# Side-chain replacements in a nanobody against a DUF302 protein

A surface that mixes carboxylates with aliphatic side chains poses a chemical problem: a binder must cover the nonpolar atoms without stranding charges away from water or a partner. The site considered here, on a DUF302 domain-containing protein from Pseudomonadota, was such a surface, and largely helical. All structures and binding outcomes were predicted in silico, and none was measured.

Target sequence: MKMVRVLFAGAVAILWAGAASADVVSAKAKGSYGEVKDSVVLAIQAKGFKIDYTAHIGNMLERTGKDVGSTKRVFGNAEALQFCSAVVSRKMMEDKASNIAYCPYVIALYTLPDDPKTVYVVYRRGLPDVDALLAGIVKEALQ

Starting nanobody: DVQLQASGGGSVQAGGSLRLSCVASQNVFSTFIAGWYRQVPGSQRERVALIRKKKTLYAGSVEGRFTISRDNAKNSIYLQMNNLKPEDSAVYYCRARRLSSYWGQGTQVTVSS

Computed backbone of the complex, before any changes:
């Protein structure tokens, strides 16, 4: 339980952090929330996708805060844009039905309450081809 | 500096149509996000329609009634507004943006019942 074992436990902690890695890719943009969201929506549409659902995460947290005993404001704005490809996603699910778990694709946006002009654009990594697609969308949106 | 000049506003009865025009002094509409915003007194400007390359985005309240288009040769964008409602009354501003942005001076649209 000395420093050498803590360093080995630190290496084990690194292994555990690696084993728990559902990585979130995060990018920042300066601008108003609505303008950055519009840029992301246009970039999604440019790939031929339609946004099937928008989850209003910030509104949900605000609406439900007192029901769960919390008044902490987490976000200024927060939404998750959900979309899927009729062609690509269909082929993935025809190949392996359990690939339904990778659809819809999600790009989320949020601001922090103290800095409404910094918009975070985030997604989770999963399948390599989907990761590359989402990275391309975010790069297009934030250029 | 880039200047945007908006025109084509006016008064019309509900159900009528108007076409707004916006001319830029330089070629900005080919590469920027271009669009129309509107503002009533006491409110923030709201996005009406955007265009980038060949993709468009509309406010839900105007989708199916308004059409944005672009003519790069004339450094111009347009907003065709059909089936106008009194709720569409506002000052309409054109814009071209990337990191920074350029605004037109506005053109008034008034729709009477």
């Amino acid at each position: 339980m000395k420093m050498v074992r803590v360093l080995f436990a630190g290496a084990v902690a690194i292994l555990w952090a690696g084993a728990a890695s559902a990585d979130v890719v995060s990018a920042k943009a300066k601008g108003s929330y609505g303008e950055v969201k519009d840029s992301v929506v246009l970039a999604i549409q440019a790939k031929g996708f339609k946004i099937d659902y928008t989850a209003h995460i910030g509104n949900m947290l605000e609406r439900t805060g007192k029901d769960v005993g919390s008044t902490k404001r987490v976000f200024g704005n927060a939404e998750a844009l959900q979309f899927c490809s009729a062609v690509v996603s269909r082929k993935m699910m025809e190949d392996k039905a359990s690939n339904i778990a990778y659809c819809p694709y999600v790009i989320a946006l949020y601001t922090l309450p103290d800095d409404p002009k910094t918009v975070y654009v985030v997604y989770r990594r999963g399948l390599p081809d989907v990761d590359a697609l989402l990275a391309g969308i975010v790069k297009e949106a934030l250029q | 500096d880039v200047q945007l000049q908006a025109s084509g506003g006016g008064s019309v009865q509900a159900g009528g149509s108007l076409r707004l025009s916006c001319v830029a002094s330089q070629n900005v509409f080919s590469t920027f996000i271009a669009g129309w915003y509107r503002q009533v007194p006491g409110s923030q400007r709201e996005r009406v329609a955007l265009i980038r390359k060949k993709k468009t985005l509309y406010a839900g309240s105007v989708e199916g009634r308004f059409t944005i288009s672009r003519d790069n040769a004339k450094n111009s964008i347009y907003l065709q507004m059909n089936n106008l409602k009194p709720e569409d009354s506002a000052v309409y501003y054109c814009r071209a943006r990337r990191l920074s942005s350029y605004w037109g001076q506005g053109t008034q649209v008034t729709v009477s019942s």

Residues were numbered sequentially along each chain, not by an antibody scheme. Initially, nanobody Ile33, Leu50, Lys55 and Leu57 lay against the target helix between Asp38 and Ala46, while arginines 47, 52 and 95 paired with target Asp38, Glu140 and Glu35, respectively. Each candidate carried replacements in the nanobody and was compared with the parent sequence, the best design up to that point.

## Thr56Val

With Thr56Val, predicted affinity held about level. Both side chains at this CDR2 position only grazed target Leu42 and Gln45, so removing the hydroxyl probably mattered little. Nanobody Arg52 lost its salt bridge to target Glu140 at no evident cost. The parent sequence was retained.

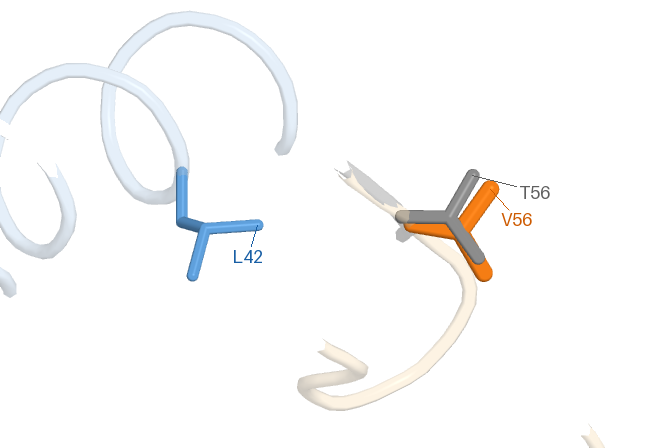
Thr56Val beside target Leu42, with the old side chain gray, the new one orange and target residues blue. Only one of the repeated predictions is pictured each time, with dashes for its possible hydrogen bonds; the text goes by what most predictions agree on, which may be fewer bonds.

## Lys55Tyr, Leu57Tyr and Arg97Thr

Against the parent sequence, Lys55Tyr, Leu57Tyr and Arg97Thr were predicted to give a poorer binder. No reliable pose emerged. Two CDR2 tyrosines may have crowded the helix, or threonine may have been too short to reproduce the hydrogen bonds from CDR3 Arg97 to target Ser39 and the Glu35 backbone.

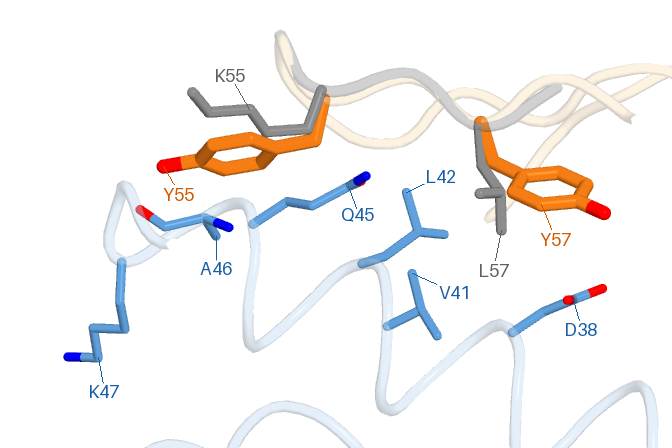
Leu57Tyr and Lys55Tyr, laid onto the earlier pose, near target Asp38, Val41, Leu42, Gln45 and Ala46.

## Leu99Lys

For Leu99Lys, the binding outlook was likely positive. The CDR3 leucine had made no lasting contact, whereas lysine rested against Gln143, the target's last residue. A long, charged side chain plausibly suited this polar edge. Lys99 was carried forward.

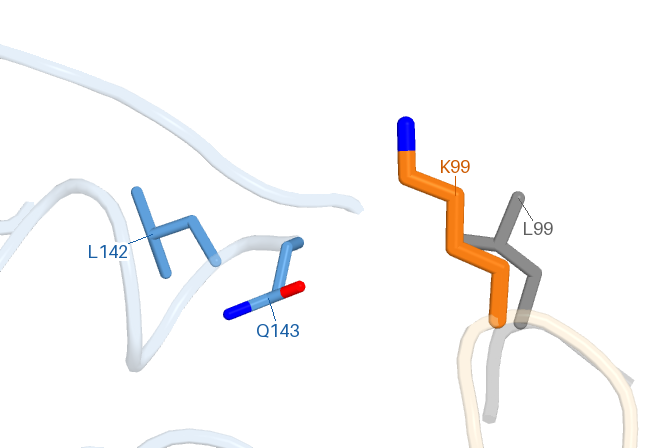
Leu99Lys beside target Leu142 and Gln143.

## Leu50Ser, Arg95Thr and Arg97Asp

As a result of Leu50Ser, Arg95Thr and Arg97Asp, predicted affinity fell sharply. The complex could not be modelled with confidence. The candidate gave up a leucine covering target Asp38 and Leu42 and two arginines engaging Glu35, and it added a carboxylate that this acidic patch may have repelled.

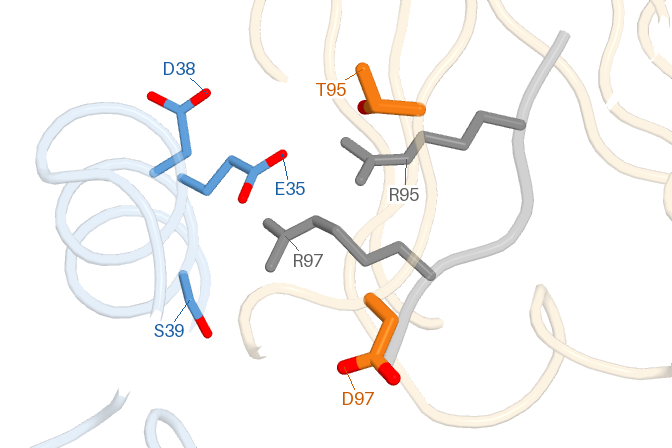
Arg97Asp and Arg95Thr near target Glu35, Asp38 and Ser39.

## Ala34Ser and Arg52Tyr

Ala34Ser with Arg52Tyr was predicted to make a better binder than the parent sequence. In that parent, Arg52 only skimmed the target. Tyrosine lay against target Leu42, Ala46 and Glu140 and hydrogen-bonded to Glu140 and Gln143, matching both chemistries of the site. CDR1 position 34 made no steady contact, so tyrosine was the likelier cause, although it was not isolated. Both replacements were kept.

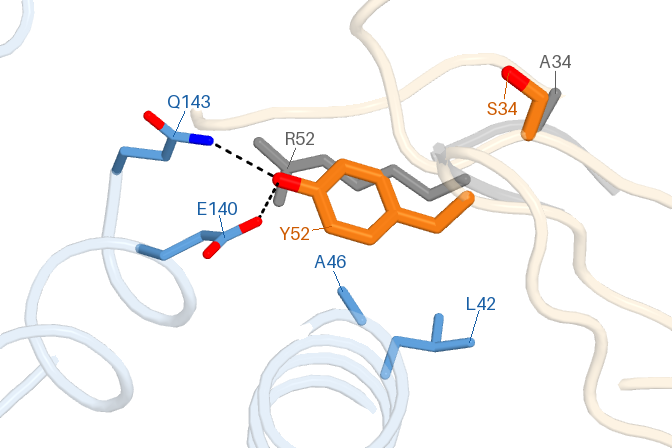
Arg52Tyr and Ala34Ser, with target Leu42, Ala46, Glu140 and Gln143.

## Lys55Leu, Arg98Lys and Ser100Gly

The binding outlook for Lys55Leu, Arg98Lys and Ser100Gly was likely negative. Leucine extended position 55's packing from target Gln45 to Leu42 and Ala46, while neither new CDR3 residue engaged the target. However, the pose shifted, separating nanobody Tyr52 from Ala46 and Leu57 from target Val41, which may have outweighed the gain.

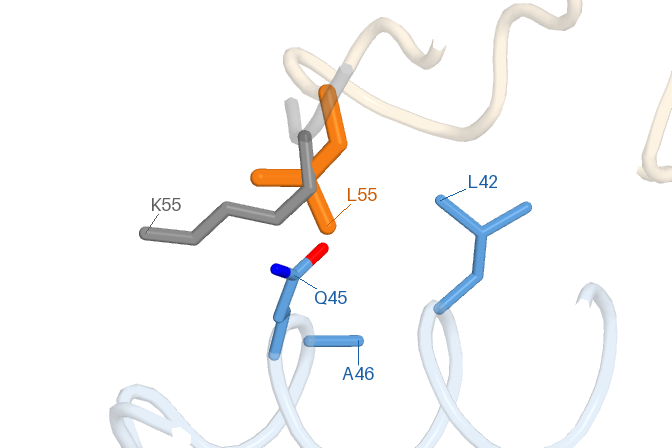
Lys55Leu beside target Leu42, Gln45 and Ala46.

## Arg98Lys

With Arg98Lys alone, predicted affinity was essentially unchanged. Although the pose moved, either cation merely brushed target Gln143, suggesting a peripheral position. The parent sequence kept Arg98.

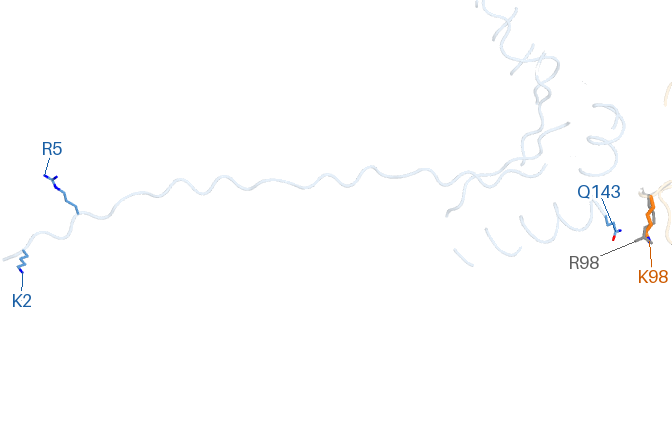
Arg98Lys with target Lys2, Arg5 and Gln143.

## Tyr52His

Relative to the parent sequence, Tyr52His was predicted to weaken binding. Histidine still met target Leu42 but lost the packing on Ala46 and Glu140 and the hydrogen bonds to Glu140 and Gln143. The smaller ring apparently could not span these residues.

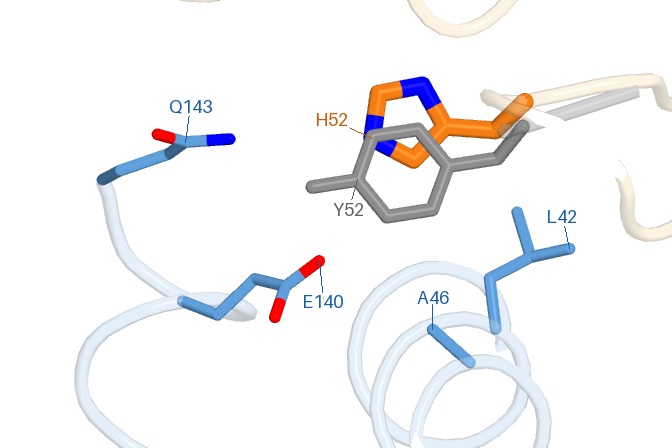
Tyr52His near target Leu42, Ala46, Glu140 and Gln143.

## Lys55Leu, Arg95Gly and Ser101Thr

Together, Lys55Leu, Arg95Gly and Ser101Thr had a favorable binding outlook. Leu55 again covered target Leu42, Gln45 and Ala46. Glycine surrendered the salt bridge to target Glu35, but that glutamate gained a hydrogen bond from nanobody Thr101 and packing from framework Tyr37. Arg97 exchanged its earlier hydrogen bonds for one to the target Lys30 backbone and a salt bridge to Glu35. Framework Arg47 packed against target Asp38, although Tyr52 left Ala46.

Removing the bulky Arg95 may have allowed this rearrangement, but no single replacement could be credited. The candidate became the parent sequence.

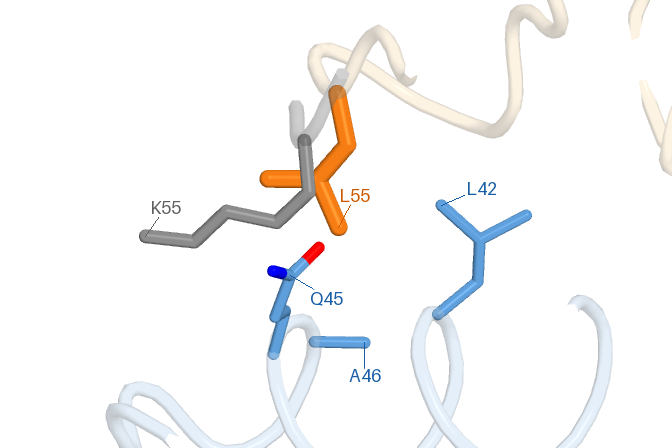
Lys55Leu against target Leu42, Gln45 and Ala46.

## Leu55Lys, Gly95Arg and Arg97Phe

Following Leu55Lys, Gly95Arg and Arg97Phe, predicted affinity decreased. Arg95 recovered its salt bridge to target Glu35, but nanobody Tyr37 and Thr101 lost their hold on that residue. Phe97 scarcely reached target Ser39, and Lys55 packed only against Gln45. One restored ion pair seemingly could not offset these losses.

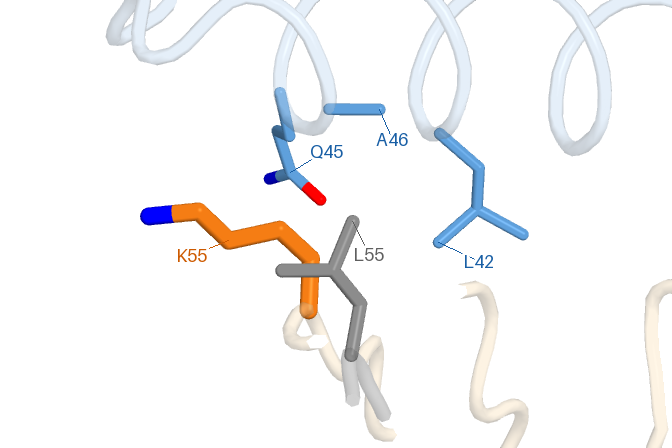
Leu55Lys beside target Leu42, Gln45 and Ala46.

## Leu50Tyr and Lys53Met

Against the parent sequence, Leu50Tyr and Lys53Met were predicted to give a far poorer binder, with no dependable pose. Tyrosine may have been too large for leucine's place against target Asp38 and Leu42, and methionine could not reproduce the salt bridge from Lys53 to target Glu140. Either CDR2 replacement could have been responsible.

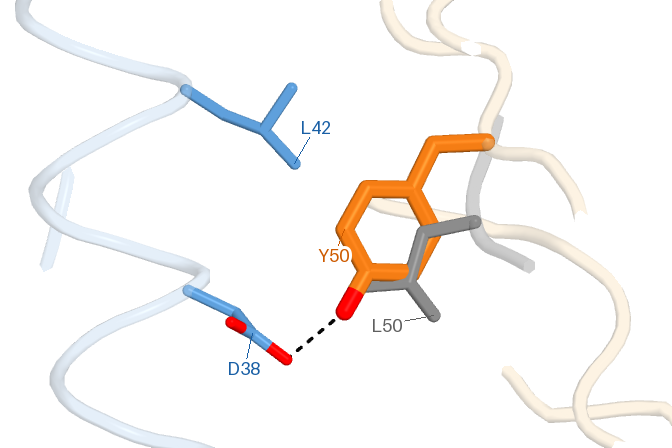
Leu50Tyr near target Asp38 and Leu42.

## Tyr52Arg, Lys99Thr and Thr101Ala

The binding outlook for Tyr52Arg, Lys99Thr and Thr101Ala was strongly negative. Arg52 formed a salt bridge with target Glu140, but both it and nanobody Leu55 lost their packing on Leu42. Thr99 lost the packing and backbone hydrogen bond with target Gln143, and Ala101 had no hydroxyl for Glu35. The damage was probably cumulative.

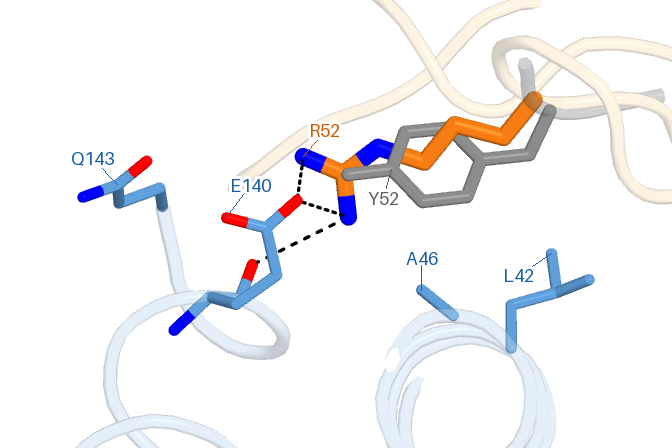
Tyr52Arg with target Leu42, Ala46, Glu140 and Gln143.

## Arg97Trp

As a result of Arg97Trp alone, predicted affinity dropped steeply, and no credible pose remained. Arginine had served both the carboxylate of target Glu35 and the backbone of Lys30, a role for which a bulky, neutral indole seemed ill suited.

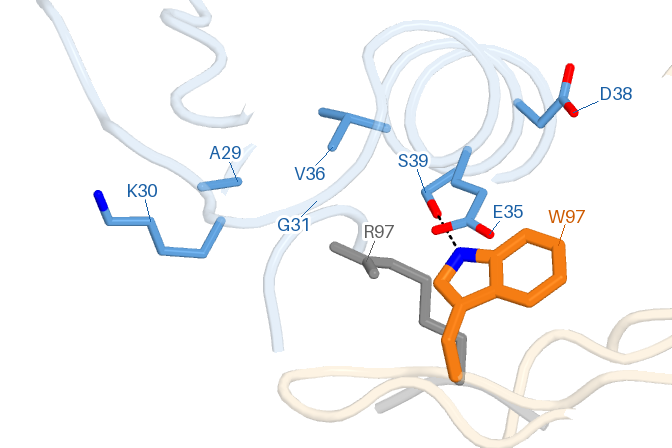
Arg97Trp near target Lys30, Glu35, Asp38 and Ser39.

## Lys99Gly, Ser100Asn and Thr101Asp

Lys99Gly, Ser100Asn and Thr101Asp were predicted to leave the nanobody much weaker than the parent sequence. Gly99 kept the backbone hydrogen bond to target Gln143 without the packing, and Asn100 only grazed Lys30. Asp101 placed a negative charge beside target Glu35, whose salt bridge with nanobody Arg97 disappeared. Repulsion was a plausible contributor.

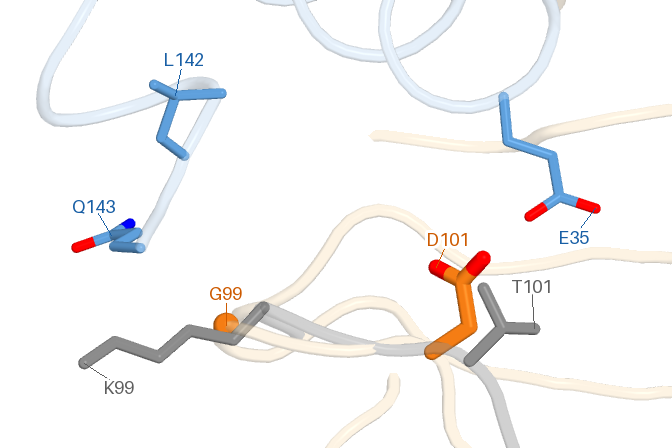
Lys99Gly and Thr101Asp with target Glu35, Leu142 and Gln143.

## Ile33Thr, Tyr52Phe and Thr101Ile

For Ile33Thr, Tyr52Phe and Thr101Ile, the binding outlook was very unfavorable. Thr33 in CDR1 largely withdrew from target Ser39 and Leu42. Phe52 and Ile101 packed against target Glu140 and Glu35, respectively, but could not hydrogen-bond to them, and the Arg97 salt bridge was lost. Covering carboxylates without satisfying them probably carried a cost.

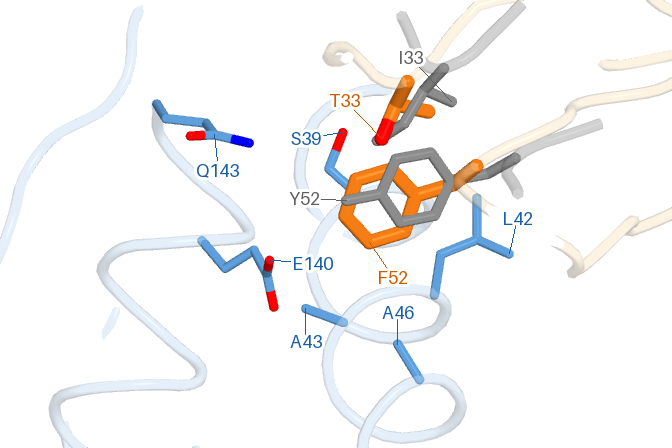
Tyr52Phe and Ile33Thr near target Ser39, Leu42, Ala46 and Glu140.

## Tyr52Phe

With Tyr52Phe alone, predicted affinity declined. The ring still lay against target Leu42 and Glu140, but the hydrogen bond to Glu140 vanished and nanobody Leu55 slipped off Leu42. The hydroxyl thus appeared to contribute in its own right.

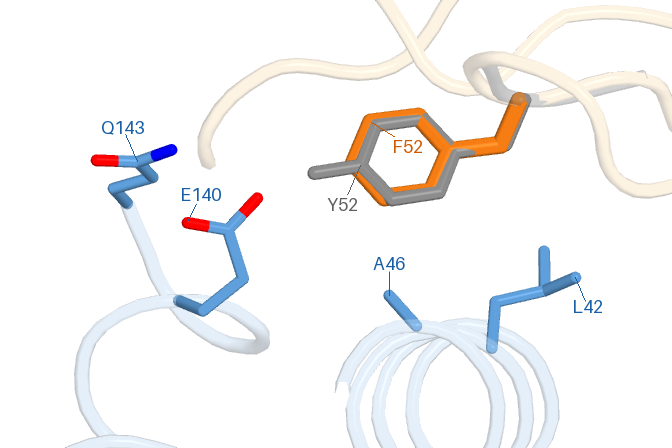
Tyr52Phe beside target Leu42, Ala46, Glu140 and Gln143.

## Leu50Ser

Compared with the parent sequence, Leu50Ser was predicted to yield a far weaker binder. Serine hardly reached target Asp38 and Leu42, and no other contact was lost. The leucine's nonpolar bulk therefore seemed central to the interface.

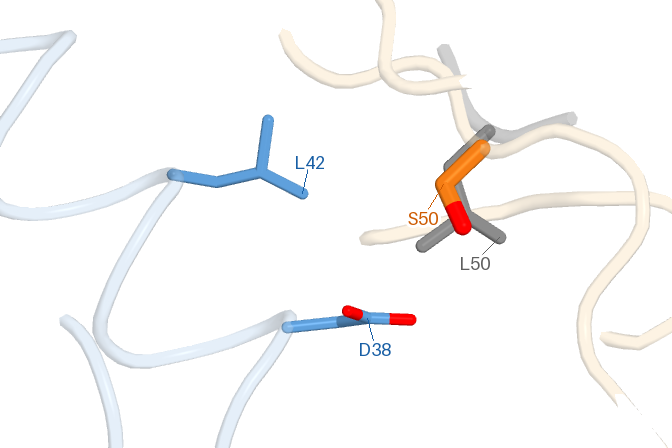
Leu50Ser beside target Asp38 and Leu42.

## The resulting design and the demands of the site

The best design combined Ala34Ser, Arg52Tyr, Lys55Leu, Arg95Gly, Leu99Lys and Ser101Thr. It was predicted to bind far better than the starting nanobody, through a confidently modelled interface.

Final sequence: DVQLQASGGGSVQAGGSLRLSCVASQNVFSTFISGWYRQVPGSQRERVALIYKKLTLYAGSVEGRFTISRDNAKNSIYLQMNNLKPEDSAVYYCGARRKSTYWGQGTQVTVSS

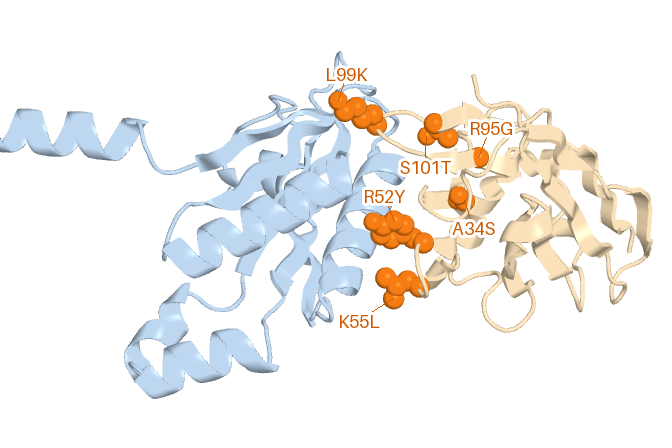
The final complex, with the target pale blue, the nanobody pale orange and side chains differing from the start as orange spheres.

The predictions favored nonpolar cover of target Leu42 by nanobody Ile33, Leu50, Leu55 and Leu57, with the clearest evidence for Leu50. At position 52 they favored tyrosine, whose ring reached Leu42 while its hydroxyl engaged target Glu140. Around this core they favored cations and hydrogen-bond donors: Arg97 and Thr101 for target Glu35, Arg47 for Asp38, Lys53 for Glu140 and Lys99 for Gln143. Several of these preferences rested on combined replacements or on contacts alone.

The predictions disfavored shrinking Leu50, removing the Tyr52 hydroxyl and placing an aromatic residue at position 97, and candidates that put a carboxylate near target Glu35 also fared poorly. Salt bridges from positions 52 and 95 proved dispensable, so the favored interface was one that paired the target's acids while keeping the packing on its helix intact.